# Designing a minibinder against flagellar protein FliT

This site on FliT, a flagellar protein from Bacillales, poses a mixed chemical problem. Its helices display leucines and aromatic rings among acidic and basic side chains, so a binder has to cover nonpolar surface while accommodating charges of both signs.

Target sequence: MSLTAKQIAGNWVNDQLDLYNFAVQLGDAEWQRQILDRLQDRERLIRLEAEHLARLQLWQRFDEINRKILHIYDELRMNASAEVQQKLREKAWELKMERTLIGKKIQVSSSPLGEMRGISF

Starting minibinder, 76 residues: MKEEVRKAVRRAAEREVRRYRENPGALTEDEAEFMALLQAYREAKRRGVEPTTAARLAREALELIGRLKFKRRRAQ

All structures and effects on binding described here come from computation, and none is measured. Each candidate is made from the parent, meaning the best design so far, and compared with it. Changes are always in the binder.

## 1. Met35 and Leu38

The first candidate changes methionine 35 to lysine and leucine 38 to methionine, both in helix 2. Met35 grazes target Glu49, and Leu38 rests against target Asp15.

The modelled interface deteriorates sharply. No reliable pose emerges, so contacts cannot show which change is responsible.

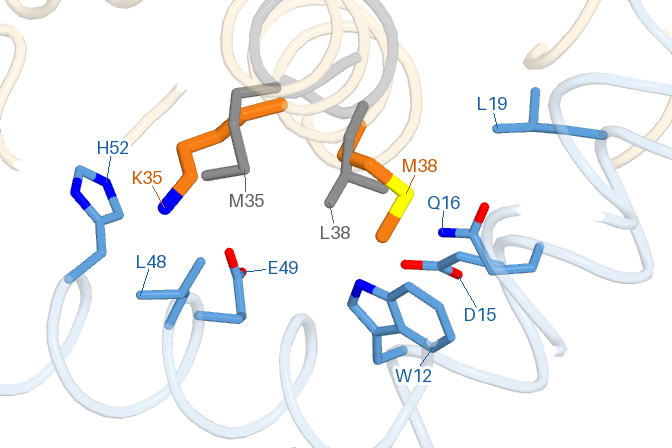
Leucine 38 to methionine and methionine 35 to lysine, with old side chains gray, new ones orange, and target residues, including Asp15 and Glu49, blue. In every panel, a dashed line is a polar contact in that particular model; a bond that most other predictions lack is treated as absent in the text.

## 2. Glu31 and Ala55

Next come glutamate 31 to proline and alanine 55 to tyrosine. Glu31, in helix 2, forms a salt bridge with target Arg44, touches target Leu45 and lies near the like charge of target Asp41. Ala55, in helix 3, meets target Phe22.

Predicted binding is greatly reduced, and the binder's placement becomes uncertain. Proline may disturb the helix, or tyrosine may crowd the target's ring.

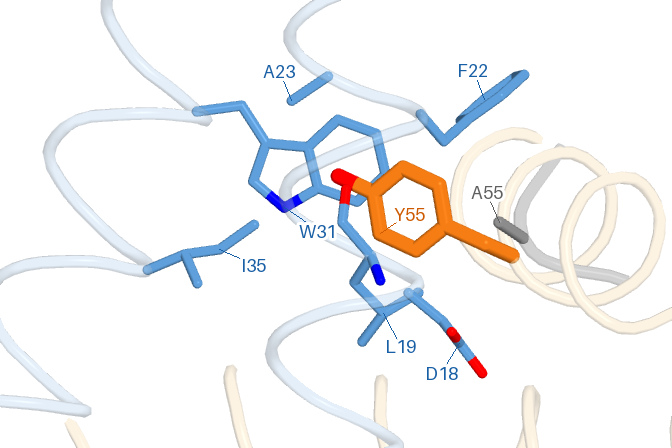
Alanine 55 to tyrosine, laid onto the parent's pose near target Phe22 and Trp31.

## 3. Gln39 and Thr52

This candidate changes glutamine 39 to arginine and threonine 52 to asparagine. Gln39, in helix 2, has no stable target partner, while Thr52, in helix 3, touches target Phe22.

The modelled interface improves, and this becomes the parent. Arg39 forms a salt bridge with target Glu49, while Asn52 stays against target Phe22 and hydrogen bonds to target Gln25. Either new polar interaction could explain the gain.

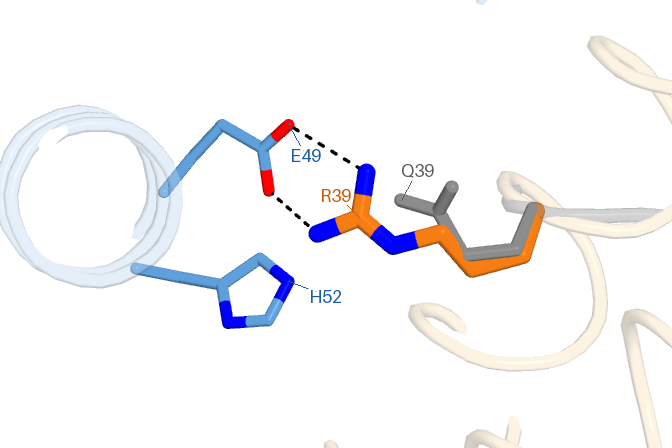
Glutamine 39 to arginine beside target Glu49 and His52.

## 4. Arg19 and Phe34

The changes are arginine 19 to tyrosine in helix 1 and phenylalanine 34 to leucine in helix 2. Arg19 lies against target His52, and Phe34 against target Arg38.

Computed binding goes up, and both changes carry forward. Tyr19 contacts target His52 and Arg55, hydrogen bonding to the latter, while Leu34 touches target Arg38 and Leu45. The pose shifts: binder Glu16 hydrogen bonds to target His52, binder Asp30 engages target Gln34 and Arg38, and binder Glu31 escapes target Asp41. The benefit may come partly from this wider resettling.

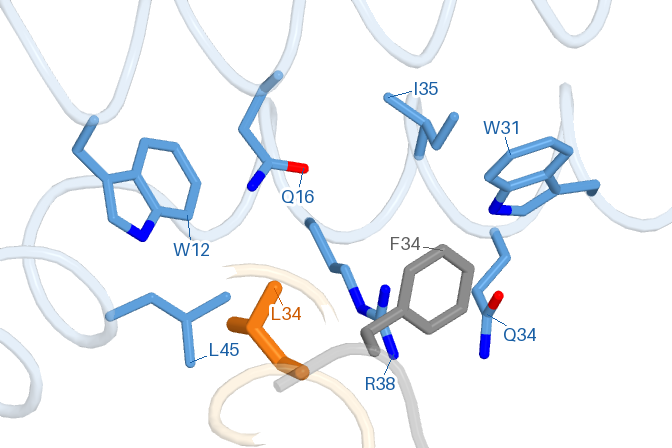
Phenylalanine 34 to leucine among target Trp31, Arg38 and Leu45.

## 5. Asp30 and Ala55

Here aspartate 30 to glutamine accompanies alanine 55 to tyrosine. Asp30, in helix 2, has a hydrogen bond to target Gln34 and a salt bridge to target Arg38. Ala55 adjoins target Phe22.

Computed binding goes down steeply, leaving no dependable pose. Both candidates with Tyr55 end this way, which suggests crowding, although removing the charge at position 30 could contribute.

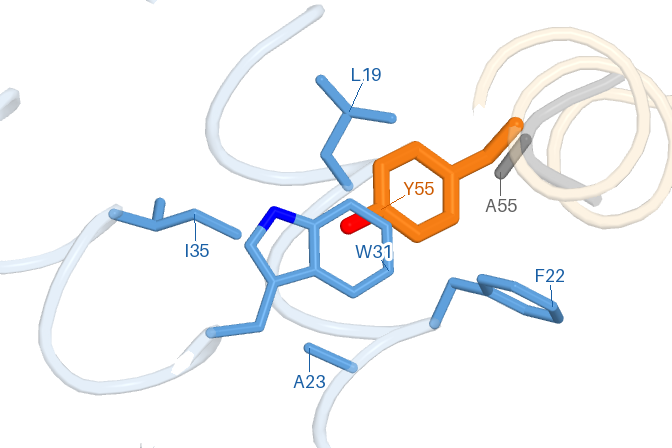
Alanine 55 to tyrosine, laid onto the parent's pose beside target Leu19, Phe22 and Trp31.

## 6. Leu38 and Ala55

Changing leucine 38 to valine and alanine 55 to lysine alters side chains that touch target Asp15 and Phe22, respectively.

Predicted binding is much reduced, with no trustworthy arrangement to inspect. Valine is shorter and less suited to helices, while lysine adds bulk and charge beside an aromatic ring. Either could be costly.

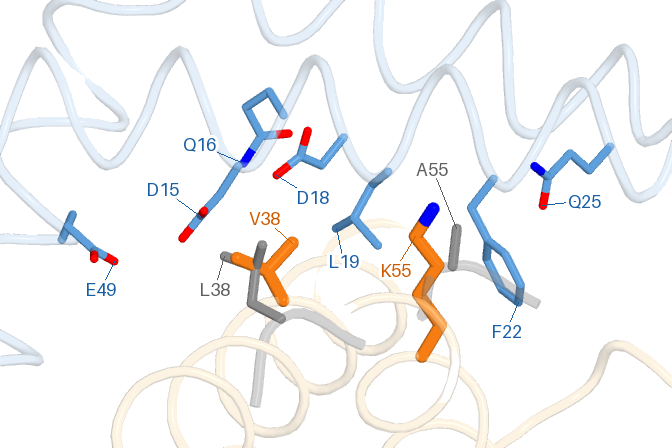
Leucine 38 to valine and alanine 55 to lysine, with target Asp15, Leu19 and Phe22.

## 7. Leu34 and Leu38

This candidate returns leucine 34 to phenylalanine and changes leucine 38 to alanine. Leu34 contacts target Arg38 and Leu45, and Leu38 contacts target Asp15.

The modelled interface deteriorates. Phe34 now meets target Trp31 and Gln34, while Ala38 only skims the surface. In the shifted pose, binder Asp30 loses its partners and binder Glu31 approaches target Asp41. Altered packing may be pulling the charged groups out of alignment.

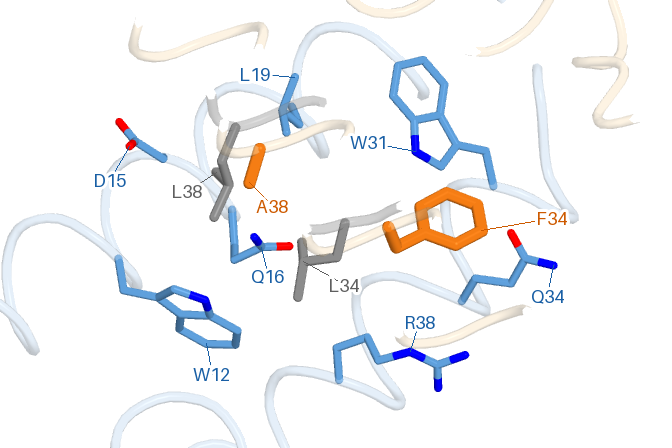
Leucine 34 to phenylalanine and leucine 38 to alanine, with target Asp15, Trp31 and Gln34.

## 8. Glu22 and Arg42

Glutamate 22 to aspartate is paired with arginine 42 to alanine. Glu22, in helix 1, makes no lasting target contact, whereas Arg42, in helix 2, bridges target Asp15 and Glu49.

Computed binding goes down. The binder adopts a different pose, in which neither new residue holds the target. Losing arginine's positive charge between those carboxylates is the likelier cause.

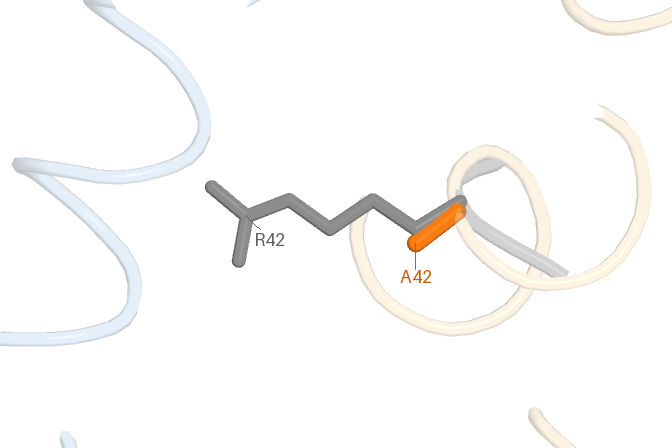
Arginine 42 to alanine, with the old binder laid onto the new pose and no target residue close enough to draw.

## 9. Asp30 and Arg39

The changes are aspartate 30 to glutamate and arginine 39 to tyrosine. Asp30 engages target Gln34 and Arg38, and Arg39 pairs with target Glu49.

Predicted binding is reduced. Binder Glu30 still hydrogen bonds to target Gln34, but loses the salt bridge and approaches the target's own Glu30. Tyr39 hydrogen bonds to target Glu49 and also touches target His52, Leu53 and Leu56. That extra packing apparently cannot offset the poorer charge pairing.

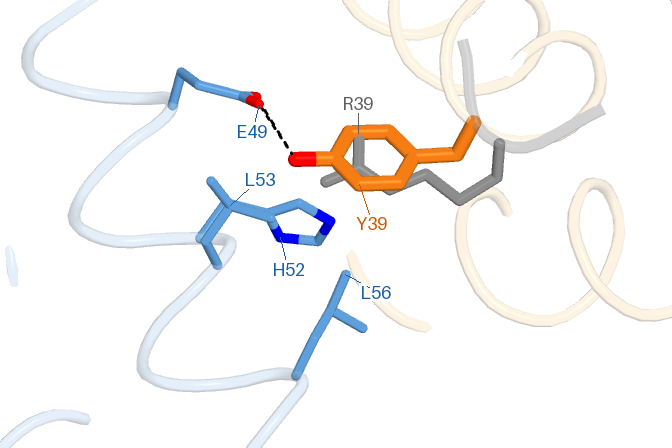
Arginine 39 to tyrosine with target Glu49, His52, Leu53 and Leu56.

## 10. Glu22 and Arg74

Glutamate 22 to aspartate now comes with arginine 74 to lysine. Glu22 lacks a regular target partner, and Arg74, in a loop, only brushes target Glu30.

Predicted binding is essentially unchanged, and the parent stays. Neither replacement contacts the target consistently, and both preserve charge. This tolerance of Asp22 points toward position 42 as the problem in candidate 8.

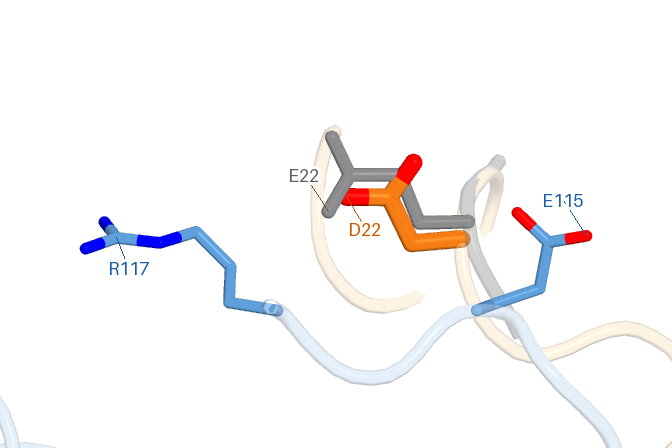
Glutamate 22 to aspartate with target Glu115 and Arg117.

## 11. Arg42 and Arg59

This candidate changes arginine 42 to methionine and arginine 59 to histidine. Arg42 pairs with target Asp15 and Glu49. Arg59, in helix 3, pairs with target Asp28 and leans on target Trp31.

The modelled interface deteriorates. The binder sits differently, with Met42 against target Arg67 and His59 just reaching target Ser120. The arginines probably help locate it on the acidic residues, though their effects are not separated here.

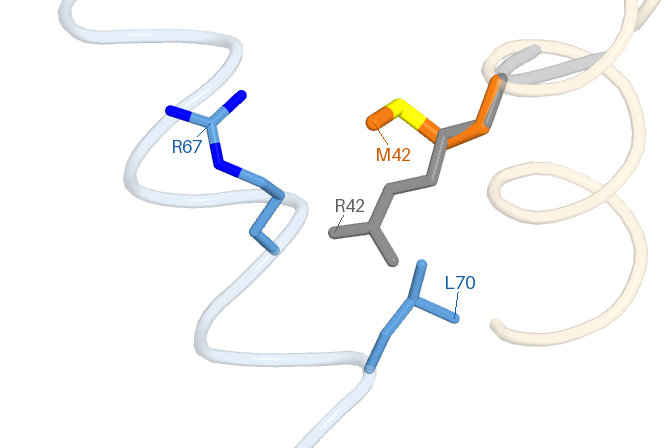
Arginine 42 to methionine near target Arg67 and Leu70, with the old binder laid onto the new pose.

## 12. Tyr19 and Met35

Next are tyrosine 19 to serine and methionine 35 to lysine. Tyr19 contacts target His52 and Arg55, and in this parent Met35 lies against target Leu48 and His52.

Computed binding goes down by a wide margin. Ser19 loses hold of the target, and the pose shifts. Lys35 keeps target His52 and gains a salt bridge to target Glu49, but neither it nor binder Leu27 covers target Leu48. The lost packing likely outweighs the new ion pair.

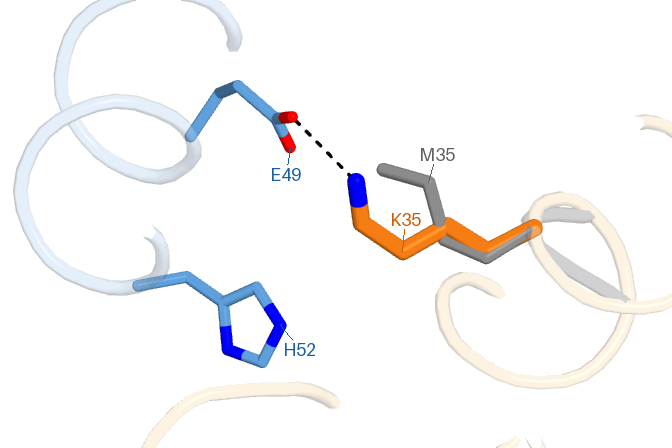
Methionine 35 to lysine near target Glu49 and His52, with the old binder laid onto the new pose.

## 13. Glu31 and Glu33

Helix 2 receives glutamate 31 to leucine and glutamate 33 to aspartate. Glu31 pairs with target Arg44 and touches target Leu48, while Glu33 grazes target Gln34 and Arg38.

The modelled interface deteriorates severely, and no pose is convincing. Leucine cannot form the salt bridge, which may matter most, though aspartate could also weaken the helix.

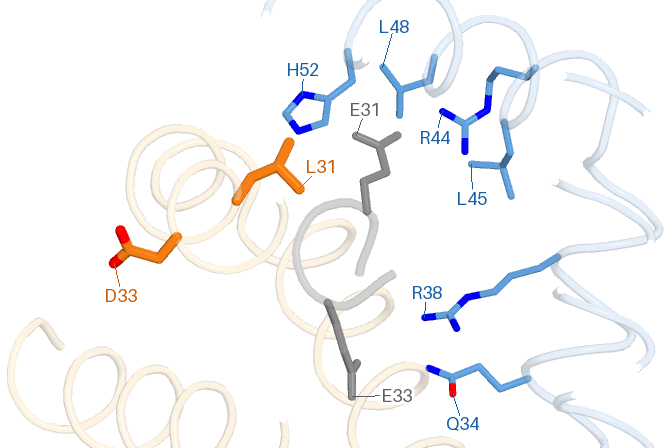
Glutamate 31 to leucine and glutamate 33 to aspartate, laid onto the parent's pose near target Arg38, Arg44 and Leu48.

## 14. Asp30 and Arg56

Aspartate 30 to glutamate is combined with arginine 56 to glutamate. Asp30 contacts target Gln34 and Arg38, and Arg56, in helix 3, rests on target Phe22.

Predicted binding is sharply reduced. In a shifted pose, binder Glu30 keeps the hydrogen bond to target Gln34 but again lacks the salt bridge. Glu56 still touches target Phe22, though a carboxylate probably suits that ring less well than arginine does.

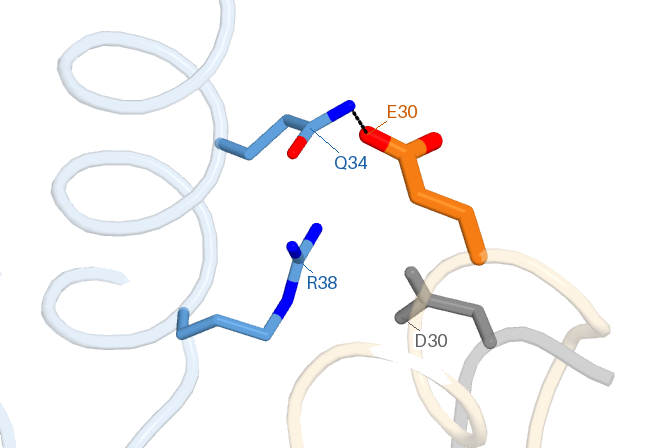
Aspartate 30 to glutamate beside target Gln34 and Arg38.

## 15. Gly25 and Glu31

This candidate changes glycine 25 to threonine and glutamate 31 to tyrosine. Gly25 is a loop residue without persistent target contact, while Glu31 meets target Arg44 and Leu48.

Computed binding goes far down, and the binder cannot be placed reliably. Proline, leucine and tyrosine all remove the charge at position 31, suggesting a shared cause, but none is tested alone. Threonine might also strain the loop.

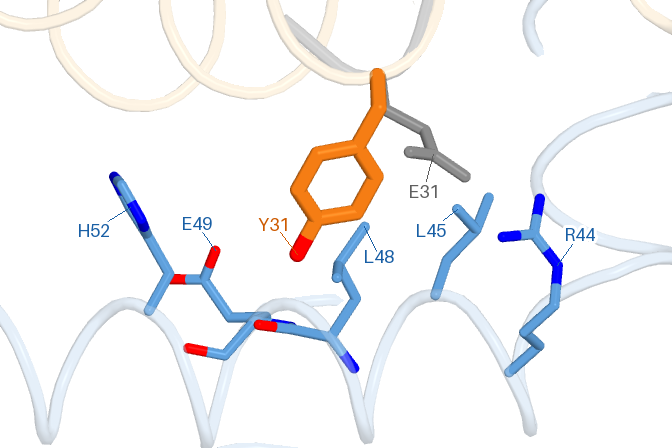
Glutamate 31 to tyrosine, laid onto the parent's pose near target Arg44 and Leu48.

## 16. Thr53 and Arg56

Helix 3 takes threonine 53 to aspartate and arginine 56 to glutamate. Thr53 has no settled target contact, and Arg56 lies on target Phe22.

The modelled interface deteriorates greatly. Asp53 finds no partner, Glu56 scarcely reaches the ring, and a shift separates binder Asp30 from target Gln34 and Arg38. The charge reversal shared with candidate 14 is the leading suspect.

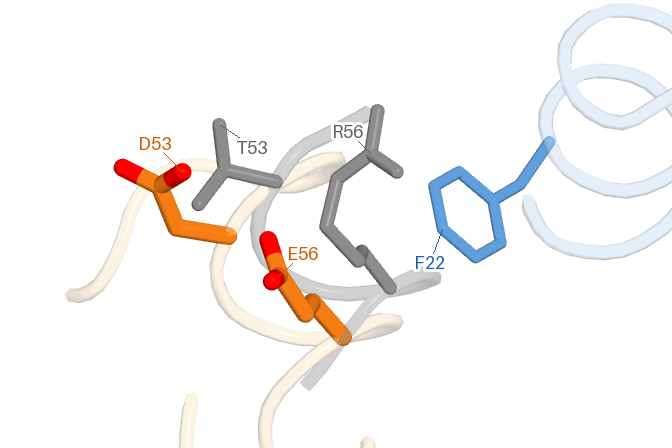
Arginine 56 to glutamate and threonine 53 to aspartate, with target Phe22.

## 17. Leu34 and Leu38

The changes are leucine 34 to glutamine and leucine 38 to alanine. Leu34 sits against target Arg38 and Leu45, and Leu38 against target Asp15.

Predicted binding is heavily reduced. Gln34 hydrogen bonds to target Trp31 and Arg38 but leaves target Leu45, and Ala38 makes only glancing contact. The pose shifts, and binder Asp30 loses its partners. Since candidate 7 also carries Ala38 and loses less, position 34 appears to prefer a nonpolar side chain.

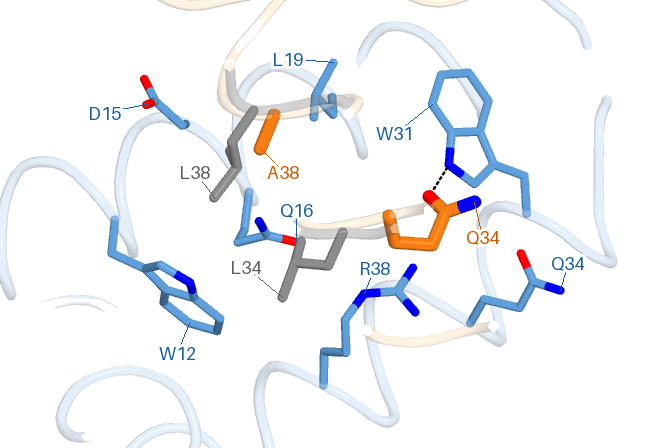
Leucine 34 to glutamine and leucine 38 to alanine, with target Asp15, Trp31 and Arg38.

## What this target wants from a binder

The best design is candidate 4, whose modelled interface is confidently placed and greatly improved over the start. It carries arginine 19 to tyrosine, phenylalanine 34 to leucine, glutamine 39 to arginine and threonine 52 to asparagine, although Asn52 is no longer among its steady contacts.

Final sequence: MKEEVRKAVRRAAEREVRYYRENPGALTEDEAELMALLRAYREAKRRGVEPNTAARLAREALELIGRLKFKRRRAQ

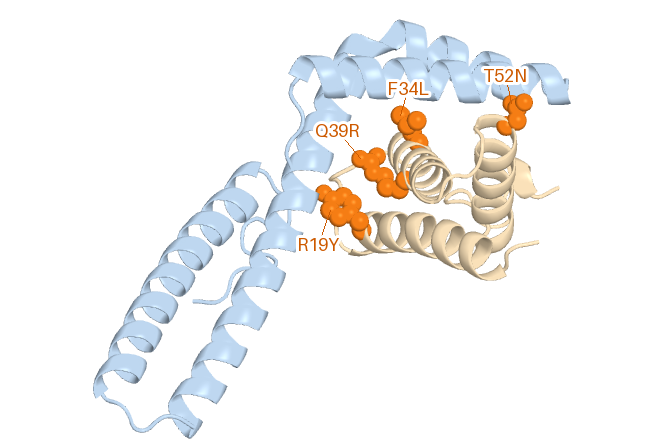
The final complex, with the target pale blue, the binder pale orange and side chains that differ from the start as orange spheres.

The predictions favor a helix 2 whose charges complement the target's. Binder Asp30 and Glu31 face target Arg38 and Arg44, while binder Arg39, Arg42 and Lys45 serve the acidic patch of target Glu49 and Asp15. Nonpolar binder Leu34, Met35 and Leu38 supply packing, alongside binder Leu27, Leu37 and Tyr41, which, like Lys45, are never varied.

On the flanks, the models favor an aromatic binder Tyr19 against target His52 and Arg55, a small Ala55 and a positive Arg56 beside target Phe22, and binder Arg59 at target Asp28 and Trp31.

Because all changes come in pairs, these preferences remain inferences. The predictions argue against bulk at binder position 55, negative charge at 56, shortening 38, lengthening 30, removing charge at 31 or 42, and trading nonpolar packing at 34 or 35 for a new hydrogen bond or salt bridge.